# A nanobody against a peptidylprolyl isomerase: problems and solutions

The target is a peptidylprolyl isomerase from Euteleostomi, an enzyme that helps proteins fold by flipping the bond before proline. The chain shown may be one domain of a longer protein.

Target sequence: MGVHVETIAPGDGRTFPKRGQTCVVHYTGMLEDGKKFDSSRDRNKPFKFVMGKQEVIRGWEEGVAQMSVGQRAKMTISPDYAYGSTGHPGIIPPNATLIFDVELMKLE

The binder is a nanobody, a single antibody domain of 121 residues. Both chains are numbered sequentially as shown, not by an antibody scheme.

Starting nanobody: QVQLQESGGGLVQPGGSLRLSCAASGRTISTYAVSWFRQAPGKEREFVATARKGDRPPFYADSVQGRFTVSRDNAKNTVYLQMNSLKPEDTAVYYCAIHRRADTYVGAFYWGQGTQVTVSS

Backbone model:
Amino acid sequence: MGVHVETIAPGDGRTFPKRGQTCVVHYTGMLEDGKKFDSSRDRNKPFKFVMGKQEVIRGWEEGVAQMSVGQRAKMTISPDYAYGSTGHPGIIPPNATLIFDVELMKLE
Amino acid sequence: QVQLQESGGGLVQPGGSLRLSCAASGRTISTYAVSWFRQAPGKEREFVATARKGDRPPFYADSVQGRFTVSRDNAKNTVYLQMNSLKPEDTAVYYCAIHRRADTYVGAFYWGQGTQVTVSS
């Protein structure tokens, strides 16, 4: 399966994350039933990660790499690109499909 | 980088007890959730228990509830899994893991190398 990226609002269409760049995003993560499990917007602080360093789940590395700066998108991530059969105990059940609303604000 | 090293595994009879240790170096783990997983031969890795952040109660898989207890010793930068009333089906390699990014639930897990537990007569 993998990650499916569905545009909510377009980005610049030309500035995409490269390996080694820091991605600055806002996101909300939900289970398939809509239950929120995480949000940088609730913390009022953008989340930063370095592309290609395996800091985040595979679906994020592949999904955000398809986004251009300024884009807001819905990423639907199959379990094998997320936490698989192990889940994230107490928060994400085993074999869960995850849905993220992600905005790529800038690259640093 | 953080390194996780499990220890305390071994051979034990059914009904016996073992205490596993997950010692961390390179980073303080007191602000992280630390989870135990296990993998039996031919099976997928499965969740066992979580020592949650702060004073939050631990969380256990149904199959070990009431038999296993997770705890932490922040002074030793170590998390423990006390395993009582062991059964042959508890035979597995036991791993500890933390999030690479403690600030989010999108972070990849960072795994230790594992310790073998064998429960047999």

The site on the target is a greasy pocket with polar edges. Tyr27, Phe37, Phe47, Trp60 and Phe100 supply aromatic surface, and Asp38 and Glu55 supply negative charge. A loop running from Ser85 through His88 and Pro89 to Ile92 forms one side. In the starting design, the binder's third loop (CDR3) does most of the work: Val106 sits among the aromatic residues, and Arg101 pairs with Glu55. Framework residues Phe37, Arg45 and Phe47 of the binder rest against Thr86 and Pro89.

Everything below, poses and rankings alike, is computed from predicted structures judged at the interface; nothing has been measured. Each design is compared with the baseline, meaning the best design so far.

## 1. Phenylalanine 59 to serine

Problem: Phe59, in the binder's second loop (CDR2), lies against the target's Pro89 and Gly90. Does the serine variant retain less predicted affinity than the baseline?

Solution: No, it is predicted to hold about the same, and the baseline stays. Ser59 makes no steady contact with the target, and His99 of the binder loses its contacts with His88. Tyr110 gains a hydrogen bond to the backbone of Gln54. The likely reading is that this aromatic ring, at the edge of the site, contributes little.

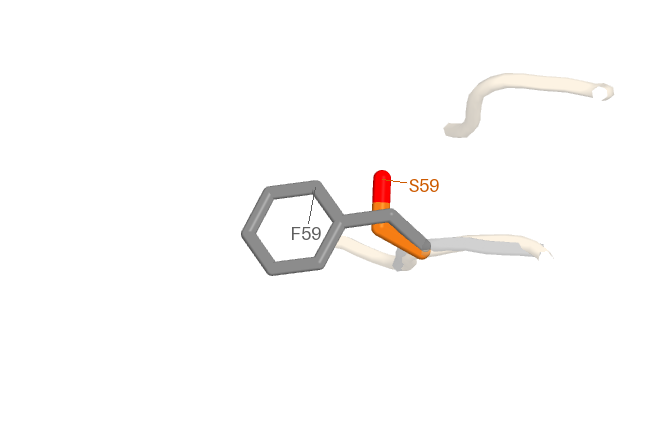
Close-up of phenylalanine 59 to serine, with the old side chain gray, the new one orange and the old binder laid onto the new pose; target residues would be blue, but none is close enough to be drawn. In every panel, a dashed line is a polar contact in that particular model; the discussion ignores those that don't recur across predictions.

## 2. Alanine 108 to lysine

Problem: Ala108, in CDR3, pairs backbone to backbone with the target's Glu55 and touches Val56. Can a mutation to lysine be regarded as beneficial for predicted engagement?

Solution: No, it is predicted to be inconsequential, and the baseline stays. The backbone pairing with Glu55 survives. Lys108 adds a hydrogen bond to Gln54 but gives up the contact with Val56. A polar gain probably offsets a small nonpolar loss.

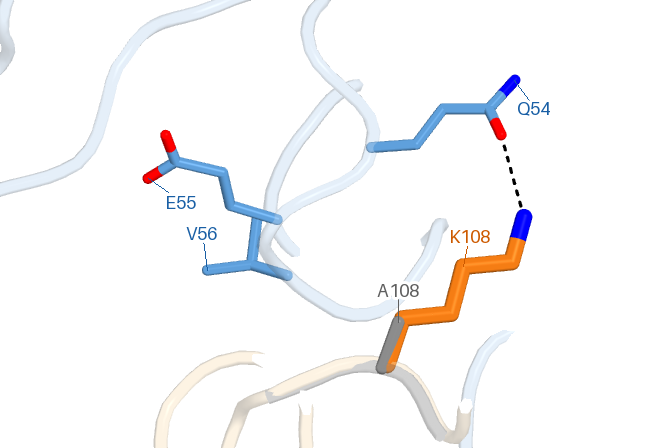
Close-up of alanine 108 to lysine, with the target's Gln54, Glu55 and Val56.

## 3. Glycine 107 to leucine, with alanine 108 to glycine

Problem: Gly107 makes a backbone hydrogen bond to the target's Tyr83, and its neighbor Ala108 pairs with Glu55 and touches Val56. Is changing both deleterious to predicted binding?

Solution: Yes, the pair is predicted to be deleterious, and the baseline stays. The model places neither new residue reliably, so no replacement contacts can be described. Leucine may be too large for the spot glycine held, but the two mutations came together and the blame cannot be divided.

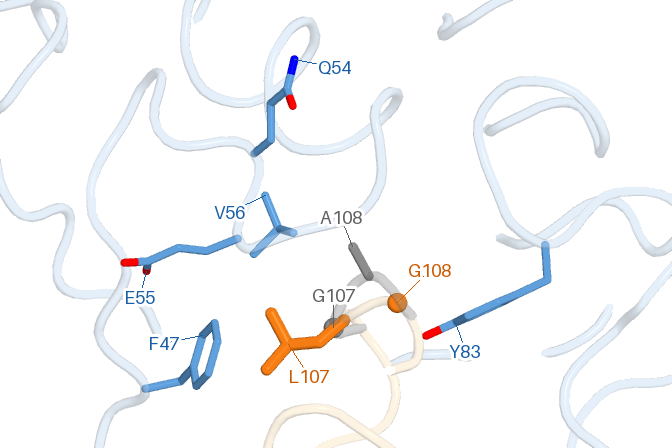
Close-up of glycine 107 to leucine and alanine 108 to glycine, with the target's Phe47, Gln54, Glu55, Val56 and Tyr83.

## 4. Threonine 104 to glycine

Problem: Thr104, in CDR3, hydrogen-bonds to the target's Tyr27 and Asp38 and rests on Phe47. Would removing its side chain disrupt predicted binding?

Solution: No, it is predicted to enhance binding, and this design becomes the baseline. Gly104 only grazes Tyr27, Asp38 and Arg43. Nearby, Asp103 now contacts Phe47, and His99 trades its hydrogen bond to His88 for one to Tyr83. Losing two hydrogen bonds does not explain a gain; perhaps the smaller residue lets its neighbors settle better.

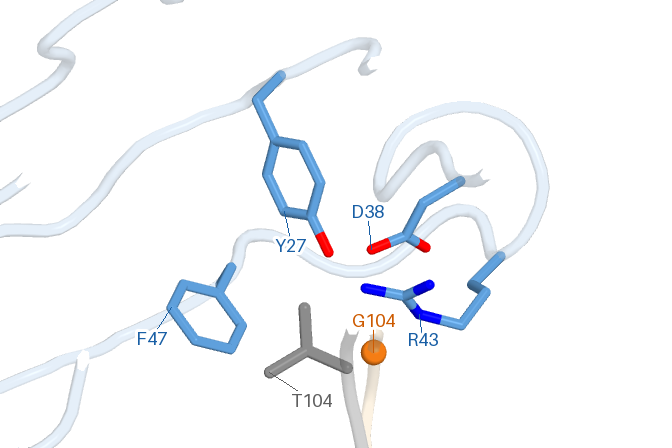
Close-up of threonine 104 to glycine, with the target's Tyr27, Asp38, Arg43 and Phe47.

## 5. Phenylalanine 109 to serine

Problem: Phe109, near the end of CDR3, lies against the target's Tyr83 and His88. Is the serine variant a stronger or weaker predicted binder than the baseline?

Solution: Neither; it is predicted to be about on par, and the baseline stays. Ser109 has only a faint contact with Tyr83, and His99 loses its hydrogen bond to that same residue. Ala108 regains contact with Val56. The aromatic contact at 109 appears to be worth little here.

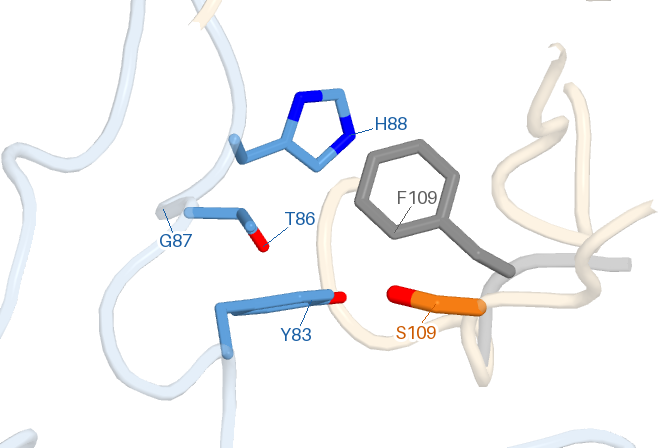
Close-up of phenylalanine 109 to serine, with the target's Tyr83, Thr86, Gly87 and His88.

## 6. Histidine 99 to aspartate

Problem: His99, at the start of CDR3, hydrogen-bonds to the target's Tyr83 and lies against both Tyr83 and His88. Is aspartate a predicted upgrade?

Solution: Yes, a large one by prediction, and this design becomes the baseline. Asp99 lets go of Tyr83 and hydrogen-bonds to His88, while Ala108 touches Val56 again. A negative charge probably suits a histidine, which can carry positive charge, better than a second histidine does.

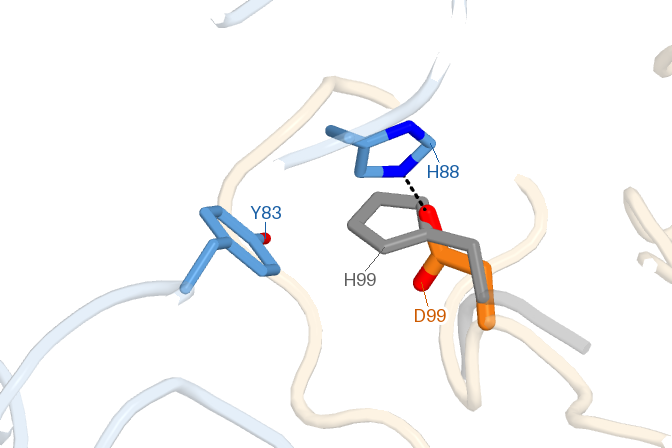
Close-up of histidine 99 to aspartate, with the target's Tyr83 and His88.

## 7. Arginine 101 to valine, with glycine 107 to phenylalanine

Problem: Arg101, in CDR3, forms a salt bridge with the target's Glu55, hydrogen-bonds to the backbone of Lys48 and rests on Phe47. Gly107 still makes its backbone bond to Tyr83. Does the double variant retain less predicted affinity than the baseline?

Solution: Yes, it is predicted to retain far less, and the baseline stays. Neither new residue has a reliable position in the model. Valine has no charge to answer Glu55, which probably hurts, but phenylalanine at 107 may hurt as well, and nothing here separates them.

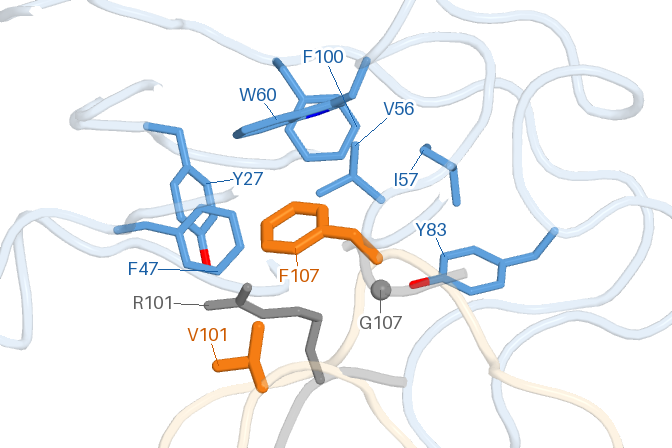
Close-up of glycine 107 to phenylalanine and arginine 101 to valine, with the target's Tyr27, Phe47, Val56, Ile57, Trp60, Tyr83 and Phe100.

## 8. Valine 106 to glutamate

Problem: Val106, in CDR3, sits among the target's Tyr27, Phe47, Trp60 and Phe100, while its backbone bonds with Ile57 and Tyr83. Can glutamate there be regarded as beneficial to predicted binding?

Solution: No, it is predicted to be severely detrimental, and the baseline stays. The model finds no dependable placement for Glu106. The likely reason is polarity: a charged side chain is a poor match for a pocket lined with aromatic residues.

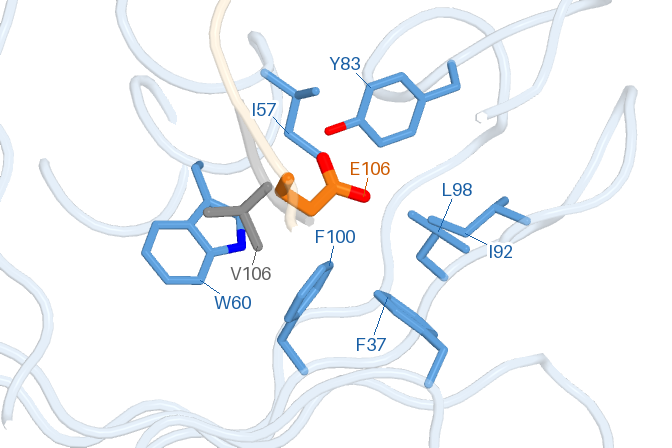
Close-up of valine 106 to glutamate, with the variant laid onto the earlier design's pose and the target's Phe37, Ile57, Trp60, Tyr83, Ile92, Leu98 and Phe100.

## 9. Phenylalanine 109 to leucine

Problem: In the current baseline, Phe109 touches the target's Tyr83, His88 and Pro89. Is leucine deleterious to predicted binding?

Solution: No, it is predicted to be neutral, and the baseline stays. Leu109 keeps Tyr83 but drops His88 and Pro89. As serine was also tolerated here, this position seems to demand little of its side chain.

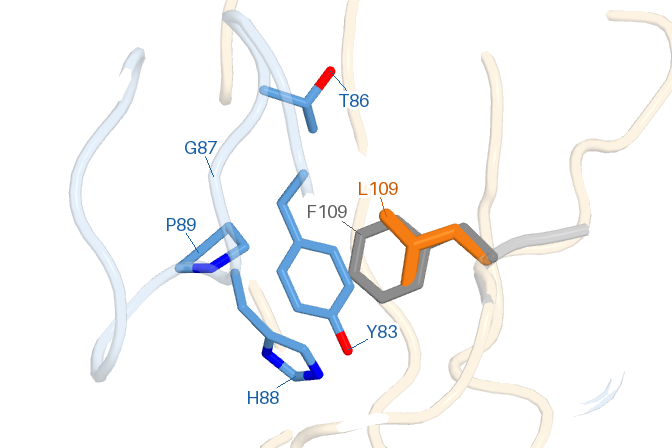
Close-up of phenylalanine 109 to leucine, with the target's Tyr83, Thr86, Gly87, His88 and Pro89.

## 10. Aspartate 99 to glutamine

Problem: Asp99 hydrogen-bonds to the target's His88. Would glutamine, which is polar but uncharged, disrupt predicted binding?

Solution: Yes, binding is predicted to be weakened, and the baseline stays. Gln99 keeps the hydrogen bond to His88 and even adds contact with it. What goes missing is the negative charge, so charge is the likelier source of aspartate's advantage.

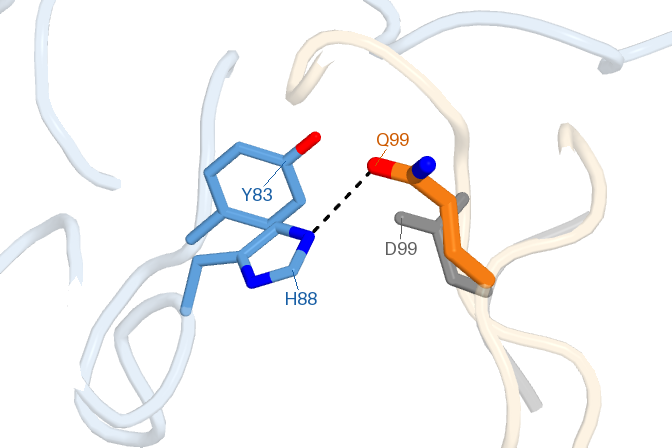
Close-up of aspartate 99 to glutamine, with the target's Tyr83 and His88.

## 11. Serine 35 to glycine, with phenylalanine 59 to leucine

Problem: Ser35, in the first loop (CDR1), only grazes the target's Pro89, while Phe59 lies against Gly90. Is the double variant a stronger or weaker predicted binder than the baseline?

Solution: Stronger, by prediction, and this design becomes the baseline. Gly35 has no steady contact with the target, and Leu59 just brushes Pro89 and Gly90. These thinner contacts do not explain the gain, and the pair alone does not show which mutation matters.

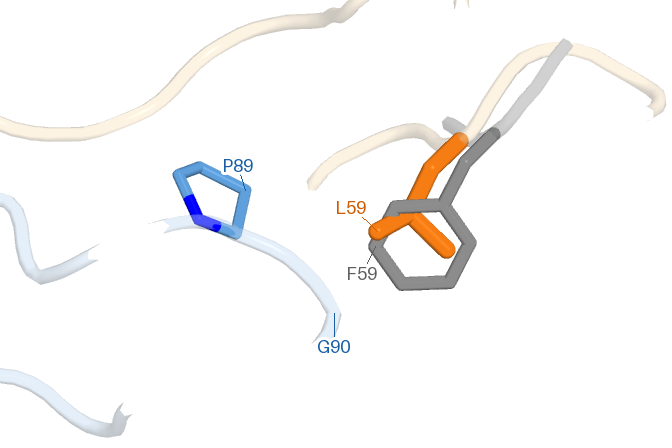
Close-up of phenylalanine 59 to leucine, with the target's Pro89 and Gly90.

## 12. Tyrosine 105 to arginine, with alanine 108 to threonine

Problem: Tyr105, in CDR3, touches the target's Phe37, Asp38, His88 and Ile91, and its backbone bonds to Asp38 and Tyr83. Ala108 pairs with Glu55 and touches Val56. Is changing both a predicted upgrade?

Solution: No, it is predicted to be a steep downgrade, and the baseline stays. Arg105 gains a salt bridge with Asp38 but crowds the like-charged Arg43. Thr108 keeps the old contacts and adds Ile57 and the backbone of Gln54. Losing the tyrosine's aromatic contacts probably costs more than the salt bridge returns, though threonine's share is unknown.

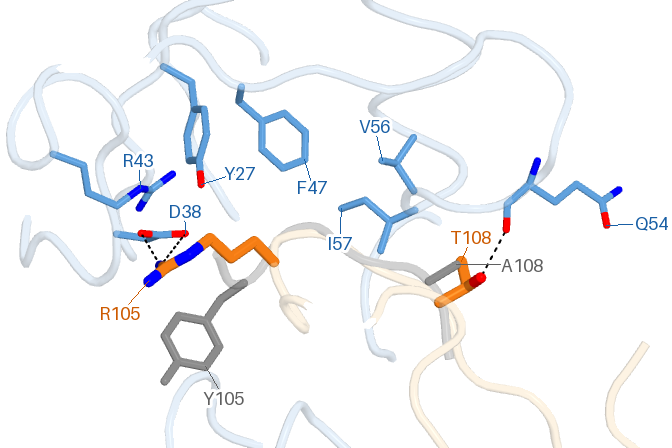
Close-up of tyrosine 105 to arginine and alanine 108 to threonine, with the target's Tyr27, Asp38, Arg43, Phe47, Gln54, Val56 and Ile57.

## 13. Glycine 104 to leucine

Problem: Gly104 lightly touches the target's Tyr27, Asp38 and Arg43. Does a leucine variant retain less predicted affinity than the baseline?

Solution: Yes, far less by prediction, and the baseline stays. Leu104 rests on Phe47, displacing the contact Asp103 had there, and Arg101 touches Glu55 more fully. The new greasy contact does not pay; leucine's bulk is the likely problem.

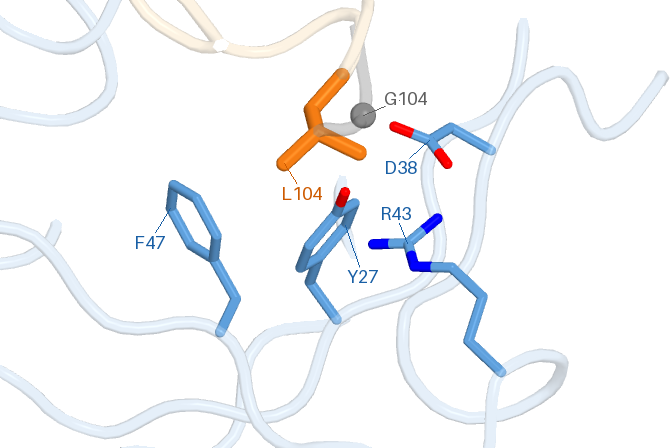
Close-up of glycine 104 to leucine, with the target's Tyr27, Asp38, Arg43 and Phe47.

## 14. Leucine 59 to phenylalanine

Problem: Leu59 brushes the target's Pro89 and Gly90. Can restoring phenylalanine, with Gly35 kept, be regarded as beneficial to predicted binding?

Solution: No, it is predicted to be inconsequential, and the baseline stays. Phe59 makes fuller contact with Pro89 and Gly90, yet nothing is gained. Since leucine and phenylalanine look interchangeable here, the gain in design 11 probably owes more to glycine 35, although that mutation was never tried alone.

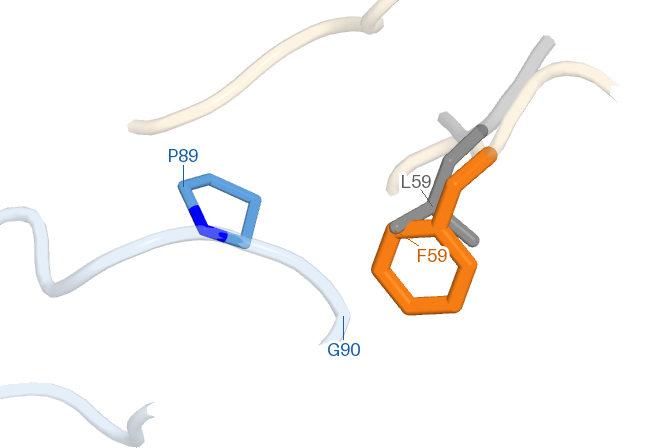
Close-up of leucine 59 to phenylalanine, with the target's Pro89 and Gly90.

## 15. Glycine 104 to proline

Problem: Gly104 again, with its light touches on Tyr27, Asp38 and Arg43 of the target. Is proline deleterious to predicted binding?

Solution: Yes, strongly so by prediction, and the baseline stays. Pro104 rests on Phe47, Asp103 loses its contact there, and Asp99 presses against His88. As with leucine, contact with Phe47 does not compensate. Added bulk is again the likely cause, and proline's stiffness may add to it.

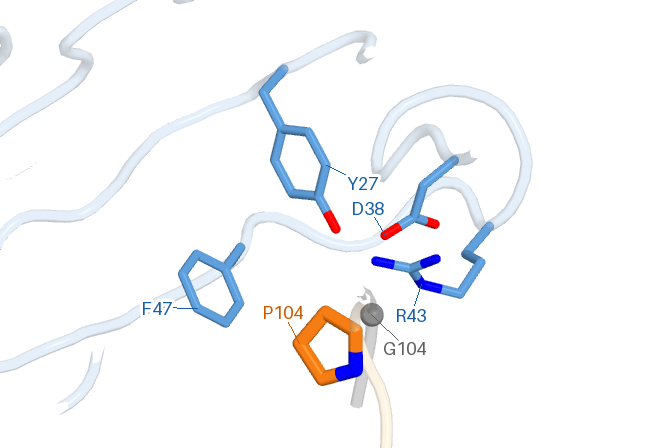
Close-up of glycine 104 to proline, with the target's Tyr27, Asp38, Arg43 and Phe47.

## 16. Aspartate 103 to glutamate, with glycine 107 to lysine

Problem: Asp103 touches the target's Phe47, and Gly107 makes its backbone bond to Tyr83. Would changing both disrupt predicted binding?

Solution: Yes, binding is predicted to be badly disrupted, and the baseline stays. Neither new side chain is placed with confidence. Glutamate keeps the charge of aspartate and is only slightly longer, so lysine at 107 is perhaps the greater burden, but the pair does not settle it.

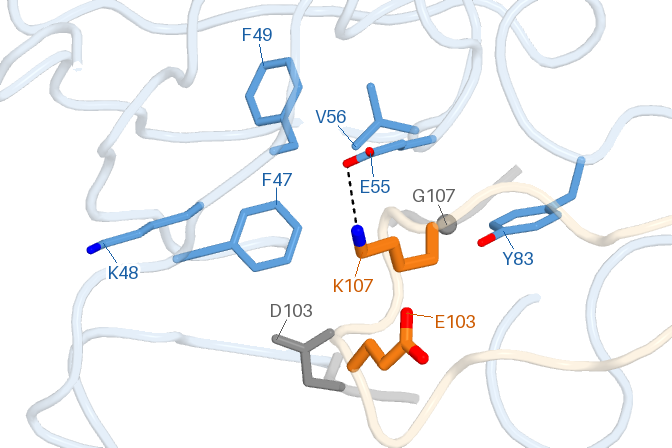
Close-up of glycine 107 to lysine and aspartate 103 to glutamate, with the target's Phe47, Lys48, Phe49, Glu55, Val56 and Tyr83.

## 17. Alanine 108 to valine

Problem: Ala108 pairs with the backbone of the target's Glu55 and touches Val56. Is the valine variant a stronger or weaker predicted binder than the baseline?

Solution: Weaker, by prediction, and the baseline stays. Val108 keeps both contacts, while Asp99 presses on His88 and the backbone of Asp103 bonds to Arg43. The contacts do not explain the loss. Size alone is a poor answer too, since the longer lysine was tolerated in the starting design.

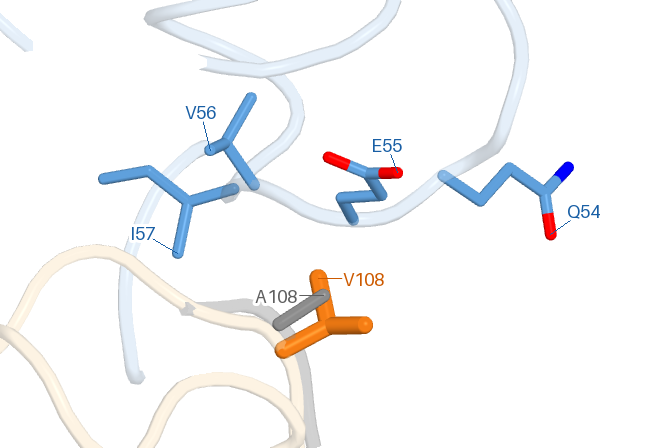
Close-up of alanine 108 to valine, with the target's Gln54, Glu55, Val56 and Ile57.

## The best design

The overall best is the baseline set by design 11. It differs from the start by glycine 35, leucine 59, aspartate 99 and glycine 104, and is predicted to bind far better than the start.

Final nanobody: QVQLQESGGGLVQPGGSLRLSCAASGRTISTYAVGWFRQAPGKEREFVATARKGDRPPLYADSVQGRFTVSRDNAKNTVYLQMNSLKPEDTAVYYCAIDRRADGYVGAFYWGQGTQVTVSS

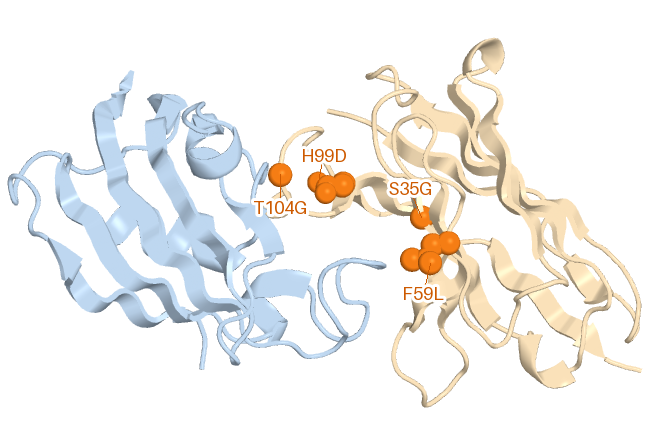
The whole final complex, with the target pale blue, the binder pale orange and the side chains that differ from the start shown as orange spheres.

## What does this target want from a binder?

The predictions favor a CDR3 that fills the aromatic pocket with a modest nonpolar side chain. Valine 106 does this, and a charge there is best avoided. Beside it, the predictions favor no side chain at 104: glycine outranks threonine, and leucine and proline fare much worse even though they touch Phe47.

At 99, facing His88, they favor a negative charge. Aspartate outranks both histidine and glutamine, so a hydrogen bond alone does not seem to be enough.

Other lessons carry more doubt, because the mutations came in pairs. Glycine 107 is best left alone: leucine, phenylalanine and lysine all appeared in losing designs, each with a partner. Arginine 101, facing Glu55, and tyrosine 105, set among Phe37, Asp38, His88 and Ile91, also look worth keeping, though each was changed only alongside another residue. At 108, alanine is the safe choice; lysine was neutral and valine worse.

The rim is forgiving. Positions 59 and 109 accept quite different side chains with little predicted change, so effort is better spent on the pocket, the charge facing His88 and the tight turn at 104. Across the site, the predictions caution against counting contacts: several mutations gained them and still lost ground.